Researcher: A phenylalanine sits on a loop of our target, a bacterial MoaD/ThiS family protein, with a nanobody gathered around its ring.

The target is: MVKIKLYGRAKELVGKEELNLKIEGQITLEELTKRIAKDWGKISSREAQTILINGRNCIFMEGLQTQIKDSDLVEILPIISGG

The starting nanobody is: QVQLVESGGRLVQTGGSLRLSCAASGDTFNIIEVGWFRQAPGKEREFVAAIEMEDGRTYYADSVAGRFTISRDNAKNTVALQMNSLKPEDTAIYYCAAEVEIDAHHLYVYWGQGTQVTVSS

Modelled complex:
Amino acid sequence: MVKIKLYGRAKELVGKEELNLKIEGQITLEELTKRIAKDWGKISSREAQTILINGRNCIFMEGLQTQIKDSDLVEILPIISGG
Amino acid sequence: QVQLVESGGRLVQTGGSLRLSCAASGDTFNIIEVGWFRQAPGKEREFVAAIEMEDGRTYYADSVAGRFTISRDNAKNTVALQMNSLKPEDTAIYYCAAEVEIDAHHLYVYWGQGTQVTVSS
Repeated sequence: MVKIKLYGRAKELVGKEELNLKIEGQITLEELTKRIAKDWGKISSREAQTILINGRNCIFMEGLQTQIKDSDLVEILPIISGG
Repeated sequence: QVQLVESGGRLVQTGGSLRLSCAASGDTFNIIEVGWFRQAPGKEREFVAAIEMEDGRTYYADSVAGRFTISRDNAKNTVALQMNSLKPEDTAIYYCAAEVEIDAHHLYVYWGQGTQVTVSS
């Protein structure tokens, strides 16, 4: 199963800290986000959050097209304002 | 804060080679990953290559694997992209980006201003 950890605003909007999603084979991160919440667009503006795949920021991979497989850990972090 | 400056972009012929450099300054101690990205006219910015600063592990987009090599300088404040066997489709503005870890849940990405690479047919 894919484990999904939600922090900050993503946790507030979804109402959970952790989700487990059973998948067969691989799906894109984009498809995974759609399965988390029907209103994912309100959560994911282009600057809304950081998504880590097994500890690595997906922008250093293929972004929303990154393939997610069974047993992956996906962490959705809040935007850091200021800085 | 981190500032990034790319350099080395220029016009080259198909089949040629080019080396880009990304110089980081400021609070560089907390940089955990550096990557190269590119944006061709009319296209979305795409991932090219990345290096994890702690262990030196590297990653490449399929379109550049075997042709491009990302590396870091011994000073750890400079990351380079060696580009070999260049094709016209590699023409783009190349951007450097660095991820800084403030703490386990506060990550920030700094971007350079870009350097133009043009590969003539």

What holds them together?

Modeller: Structures and outcomes here are all computed, with each effect inferred by comparing predicted interfaces rather than measured. Numbering runs sequentially along each chain, not by an antibody scheme. That ring, target Phe60, meets binder Glu33, Phe37, Phe47, Ala50 and Glu99. Binder Glu33 and Glu52 form salt bridges with target Arg56, while CDR3 reaches target Tyr7, Leu52, Asn57 and Ile59.

Researcher: What does p.Tyr59Leu/p.Leu107Ala do to the nanobody?

Modeller: It is predicted to bind far more weakly. Tyr59 in CDR2 originally lies against target Arg56, and Leu107 in CDR3 against target Leu52. With both trimmed, the binder has no reliable placement. Lost packing is a plausible cause, but the two effects cannot be separated.

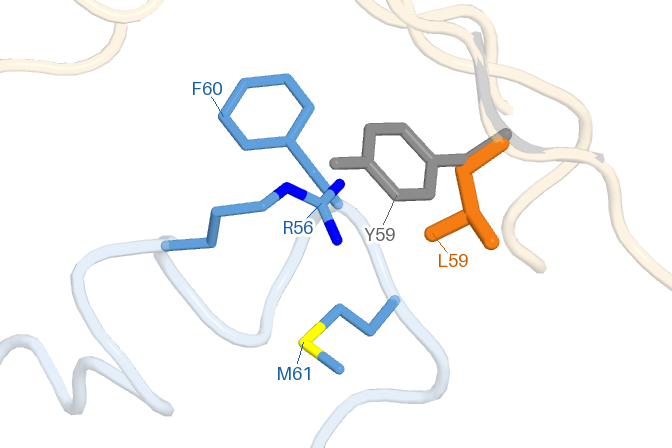
Binder p.Tyr59Leu overlaid on the earlier pose near target Arg56, Phe60 and Met61, with the old side chain gray, the new one orange and target residues blue. Each close-up shows one of several predicted models, with close polar atoms joined by dashes; the text counts only contacts that most of the models share.

Researcher: And p.Tyr59Trp/p.Glu99Lys?

Modeller: Predicted affinity decreases sharply, and the docking becomes uncertain. Glu99 in CDR3 normally hydrogen-bonds to target Asn57 and touches Phe60. Lysine reverses its charge and cannot accept that bond, though the bulkier tryptophan beside target Arg56 could also be responsible.

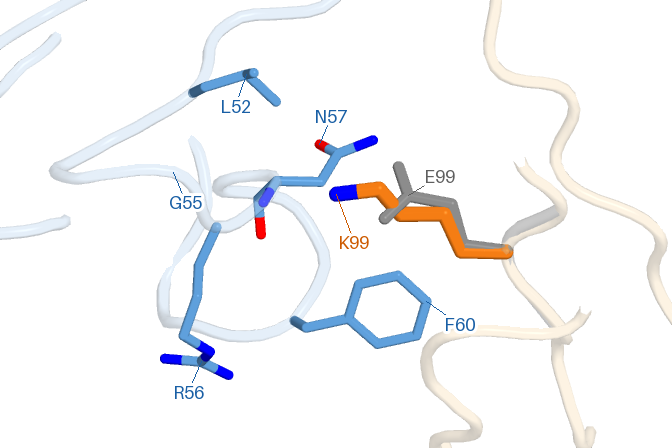
Binder p.Glu99Lys overlaid on the earlier pose near target Arg56, Asn57 and Phe60.

Researcher: What about p.Glu33Tyr, in CDR1?

Modeller: Much weaker binding is predicted, with no trustworthy arrangement of the complex. Glutamate pairs with target Arg56 while resting against Phe60. Tyrosine cannot make that salt bridge and may crowd the ring.

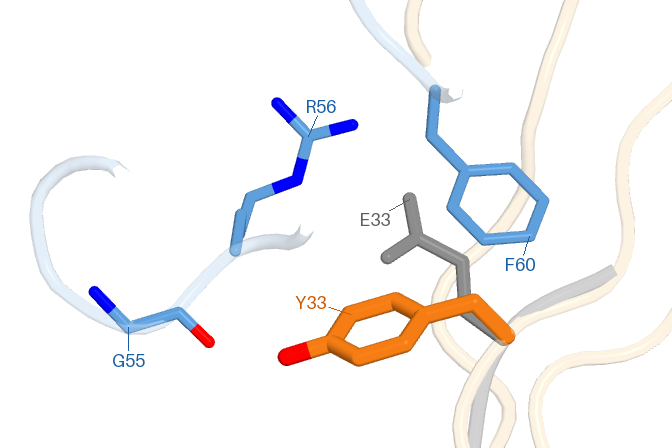
Binder p.Glu33Tyr overlaid on the earlier pose near target Gly55, Arg56 and Phe60.

Researcher: How does p.Gly56Leu/p.Glu99Asp fare?

Modeller: It is predicted to bind much more weakly, and its position is unresolved. Aspartate keeps the charge but may be too short to reach target Asn57. Binder Gly56 has no lasting target contact, yet replacing a glycine could strain CDR2. The starting sequence remains the working design.

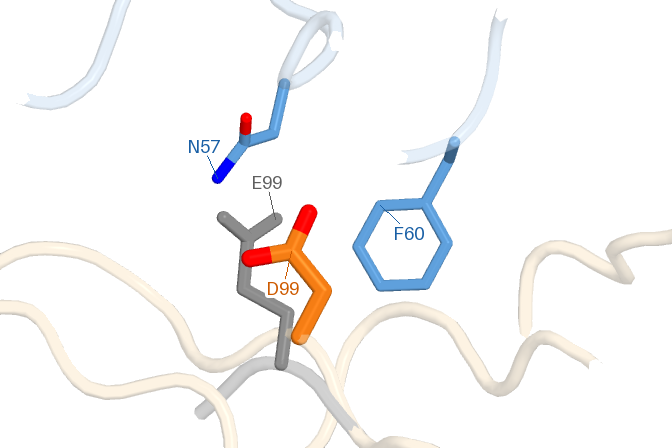
Binder p.Glu99Asp overlaid on the earlier pose near target Asn57 and Phe60.

Researcher: What comes of p.His106Val/p.Leu107Arg, in CDR3?

Modeller: Predicted affinity increases. His106 only grazes target Ile80, whereas valine settles against it. Arg107 keeps the contact with target Leu52, adds Leu77 and hydrogen-bonds to the Gly55 backbone. Arginine's long stem can cover hydrophobic residues while its tip finds a polar partner, though either substitution may supply the gain. Despite losing the salt bridge from binder Glu52 to target Arg56, this becomes the working design.

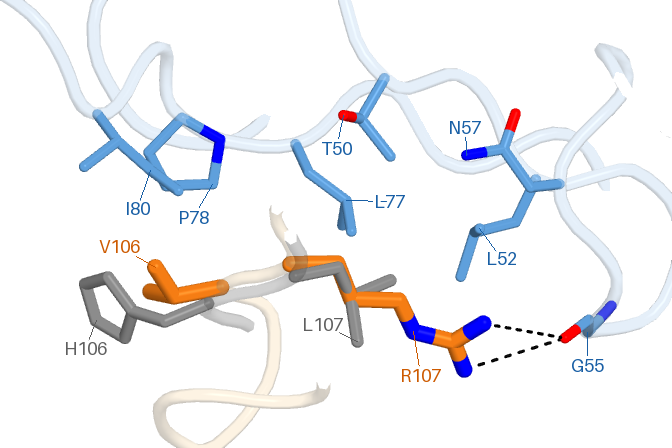
Binder p.His106Val/p.Leu107Arg with target Leu52, Gly55, Leu77 and Ile80.

Researcher: And p.Tyr108Ala, next door?

Modeller: This variant is predicted to bind more tightly. Alanine gives up the tyrosine's contact with target Ile80, but binder His105 now reaches target Leu77 and binder Glu52 leans on target Arg56. Perhaps removing the ring lets CDR3 sit more comfortably. Ala108 joins the working design.

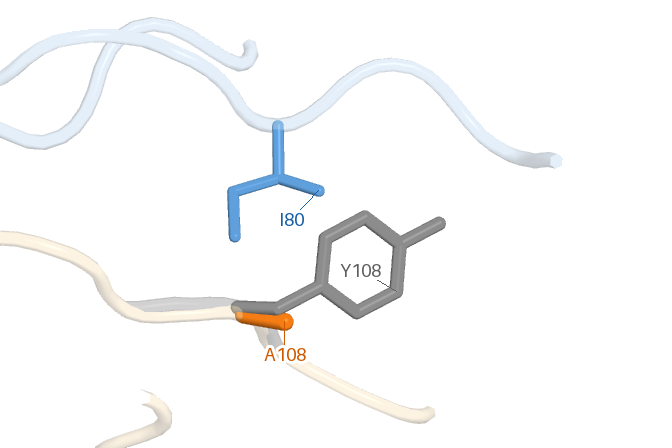
Binder p.Tyr108Ala beside target Ile80.

Researcher: What happens with p.Gly35Ser/p.Tyr59Arg?

Modeller: Predicted affinity decreases steeply, leaving no dependable binding mode. Gly35 in CDR1 just brushes target Phe60, so even serine might crowd it. Arg59 would put a positive charge beside target Arg56, where tyrosine offers a ring. Either could do the damage.

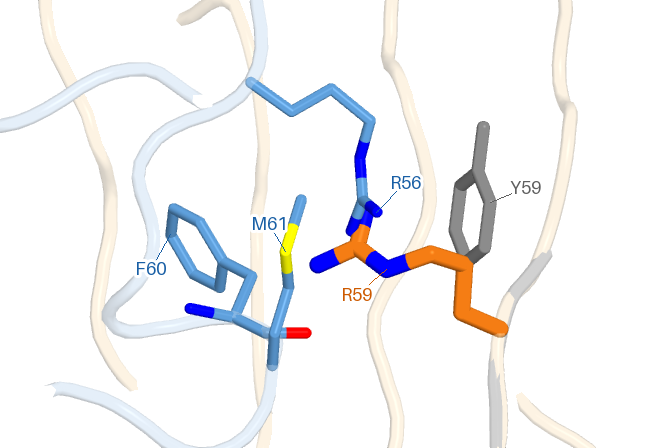
Binder p.Tyr59Arg overlaid on the earlier pose near target Arg56, Phe60 and Met61.

Researcher: How about p.Asn30Ser?

Modeller: Predicted affinity is essentially unchanged. Neither polar side chain at this CDR1 position engages the target consistently, so Asn30 stays.

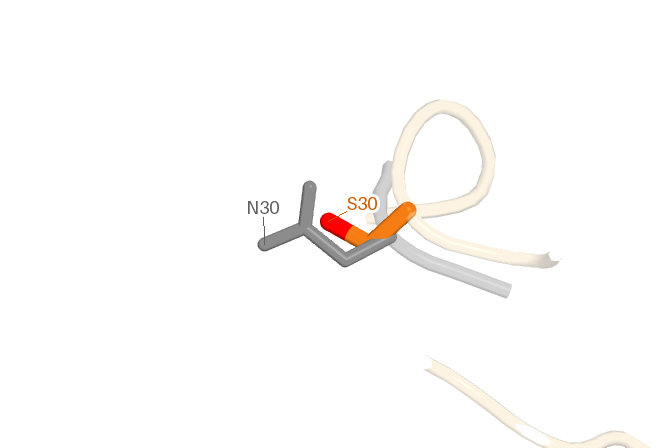
Binder p.Asn30Ser, with no target residue near enough to draw.

Researcher: What does p.Ala97Met do, at the base of CDR3?

Modeller: The variant is predicted to bind more weakly. Alanine only skims target Phe60, while methionine lies against both Ile59 and Phe60. Binder Glu52 trades its packing against target Arg56 for a salt bridge, but binder Phe47 loses target Met61 and binder His105 loses target Leu77. The added bulk may shift the fit, and Ala97 stays.

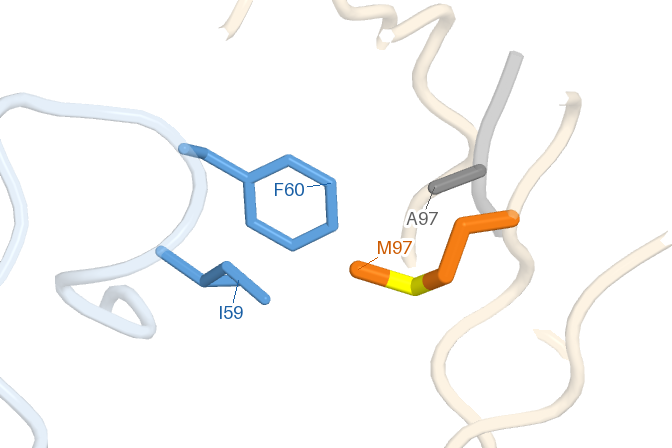
Binder p.Ala97Met with target Ile59 and Phe60.

Researcher: And p.Glu99Val?

Modeller: There is a large decrease in predicted affinity. Valine still touches target Asn57 and Phe60, but the hydrogen bond is gone. Binder Phe47, Glu52 and His105 also lose contacts with target Met61, Arg56 and Leu77, respectively. Together with the lysine and aspartate variants, this suggests that the position needs both glutamate's reach and its hydrogen-bond acceptor.

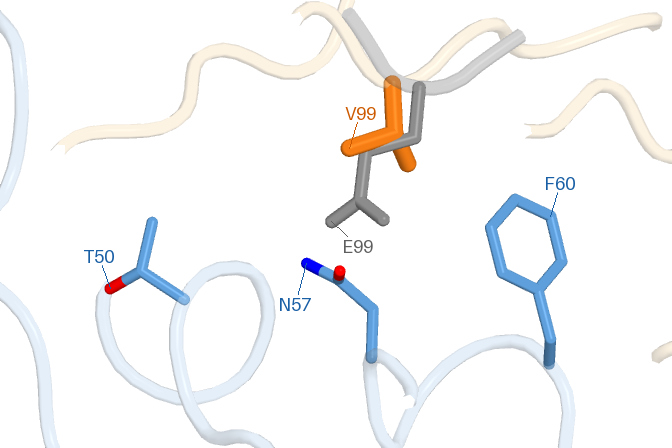
Binder p.Glu99Val with target Asn57 and Phe60.

Researcher: What about p.Val109Pro, in CDR3?

Modeller: Binding is predicted to be far weaker, with no convincing docked structure. Valine rests against target Ile59. Proline restricts the backbone and removes its amide hydrogen, which may keep this stretch from lying along the target.

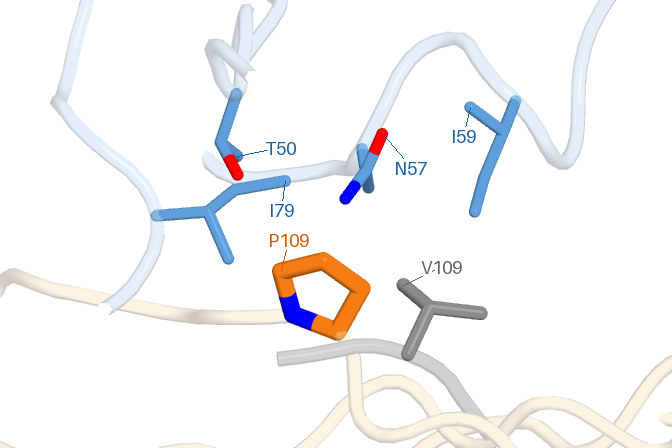
Binder p.Val109Pro with target Asn57, Ile59 and Ile79.

Researcher: How does p.Tyr59Phe compare?

Modeller: Predicted affinity holds about level. Phenylalanine still lies against target Arg56, although binder Phe47 loses target Met61. The hydroxyl therefore looks dispensable. A ring of this size may be what matters, but leucine, tryptophan and arginine each come with another substitution, so that is uncertain. Tyr59 stays.

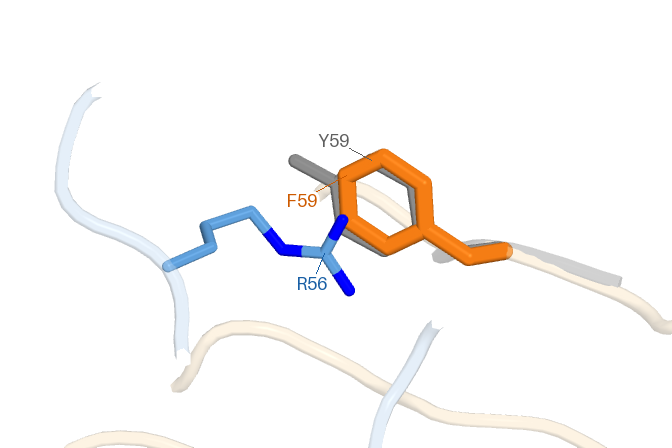
Binder p.Tyr59Phe beside target Arg56.

Researcher: And p.Ala50Lys, in CDR2?

Modeller: Predicted affinity decreases drastically, and no clear placement emerges. Alanine's methyl group sits directly against target Phe60. A long lysine probably cannot fit there, and it would bring positive charge near target Arg56.

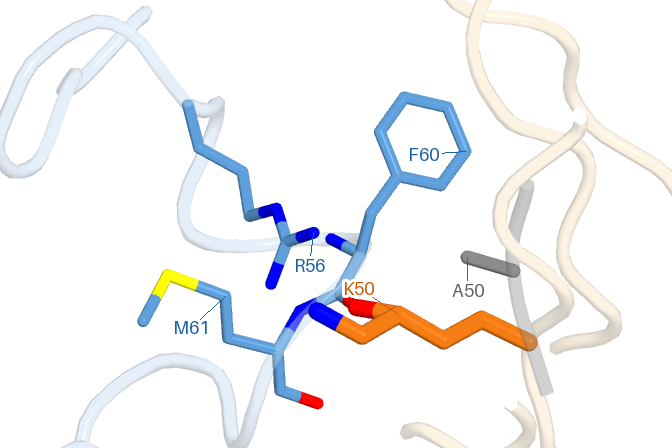
Binder p.Ala50Lys with target Arg56, Phe60 and Met61.

Researcher: What is the effect of p.Ile102Leu/p.Arg107Tyr?

Modeller: The pair is predicted to bind much more weakly. In CDR3, Leu102 loses isoleucine's faint touch on target Ile80. Tyr107 still covers target Leu52 and Leu77 but lacks the hydrogen bond to Gly55, and the returning salt bridge from binder Glu52 to target Arg56 does not compensate. A rigid ring may suit this spot less than a flexible chain, though Leu102 could share the blame.

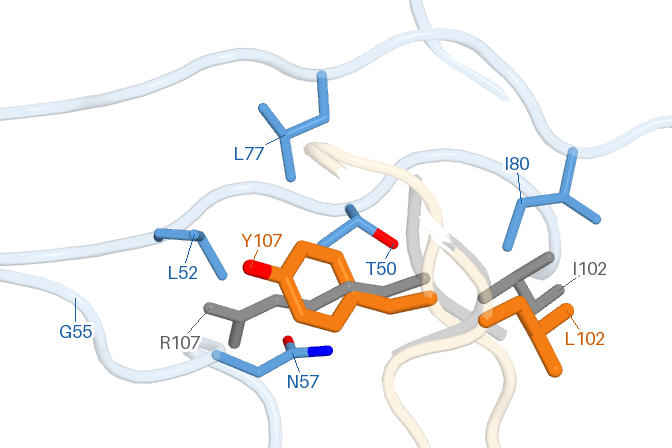
Binder p.Ile102Leu/p.Arg107Tyr with target Leu52, Gly55, Leu77 and Ile80.

Researcher: What about p.Ala97Met/p.Glu101Arg?

Modeller: Predicted affinity increases, making this the working design. Met97 again meets target Ile59 and Phe60. Binder Arg107 now forms backbone-to-backbone hydrogen bonds with target Pro78 and Ile80, and binder Ala108 touches Ile80. In exchange, binder Phe47 loses target Met61, His105 loses Leu77, and Arg107 loses its bond to Gly55.

Since Met97 alone lowers predicted affinity, Arg101 makes the difference in this background. Yet neither Glu101 nor Arg101 holds a target contact, so the contacts do not reveal how. It may influence the shape of CDR3.

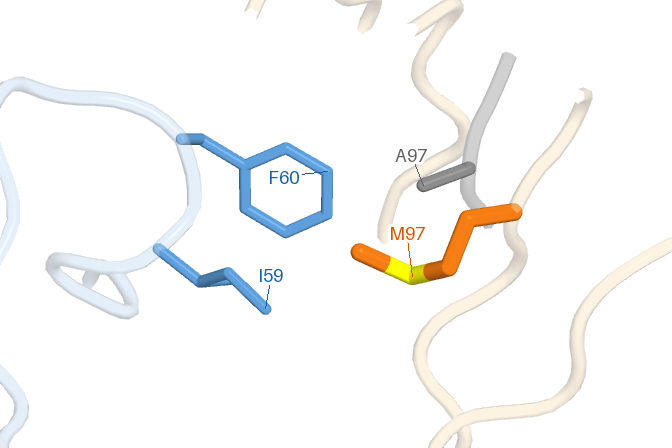
Binder p.Ala97Met with target Ile59 and Phe60.

Researcher: And p.Ile32Leu?

Modeller: Predicted binding is much the same. The swap preserves size and hydrophobicity at a CDR1 position where neither residue has a lasting target contact. Ile32 stays.

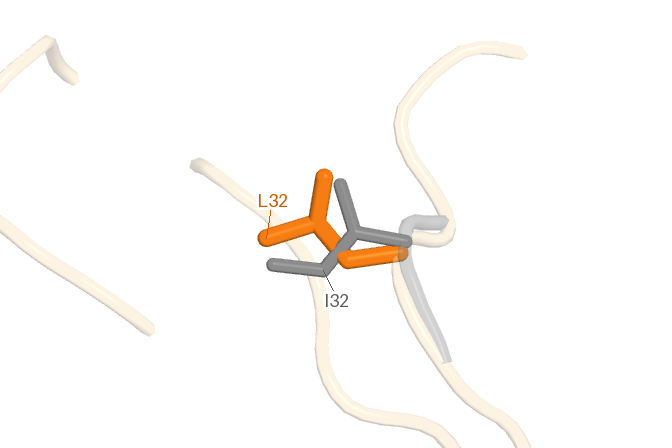
Binder p.Ile32Leu, with no target residue near enough to draw.

Researcher: What does p.Ala104Glu do?

Modeller: It makes no appreciable difference to predicted affinity. Like alanine, glutamate finds no steady target partner from this part of CDR3, so Ala104 stays.

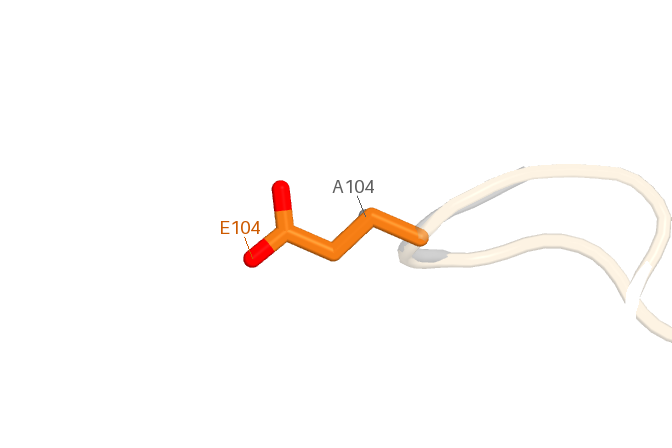
Binder p.Ala104Glu, with no target residue near enough to draw.

Researcher: Which design is best overall?

Modeller: The one carrying p.Ala97Met/p.Glu101Arg/p.His106Val/p.Leu107Arg/p.Tyr108Ala. It is predicted to bind far more tightly than the start, with a confidently modelled interface.

Its sequence is: QVQLVESGGRLVQTGGSLRLSCAASGDTFNIIEVGWFRQAPGKEREFVAAIEMEDGRTYYADSVAGRFTISRDNAKNTVALQMNSLKPEDTAIYYCMAEVRIDAHVRAVYWGQGTQVTVSS

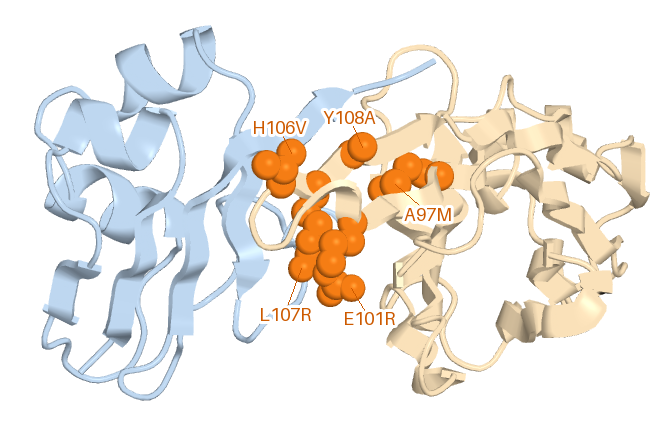
The whole final complex, with the target pale blue, the binder pale orange and side chains that differ from the start as orange spheres.

Researcher: So what does this target want from a binder?

Modeller: The predictions favor a snug, largely hydrophobic cradle for target Phe60, built from binder Phe37, Phe47, a small Ala50 and, when accompanied by Arg101, Met97. At its rim they favor Glu33 paired with target Arg56, tyrosine or phenylalanine at binder position 59 against that same arginine, and Glu99 hydrogen-bonded to target Asn57.

They also favor CDR3 running along the target strand. Binder Val106, Arg107, a small Ala108 and Val109 cover target Leu77 through Ile80, while the backbones of Arg107 and Val109 hydrogen-bond with target Pro78, Ile80 and Gly82. Binder positions 30, 32 and 104 tolerate the substitutions tried.

The predictions argue against replacing Glu33 or Glu99, putting a long, charged side chain at binder position 50, or placing proline at 109. Added packing is not sufficient by itself, because its value depends on how the rest of the interface settles.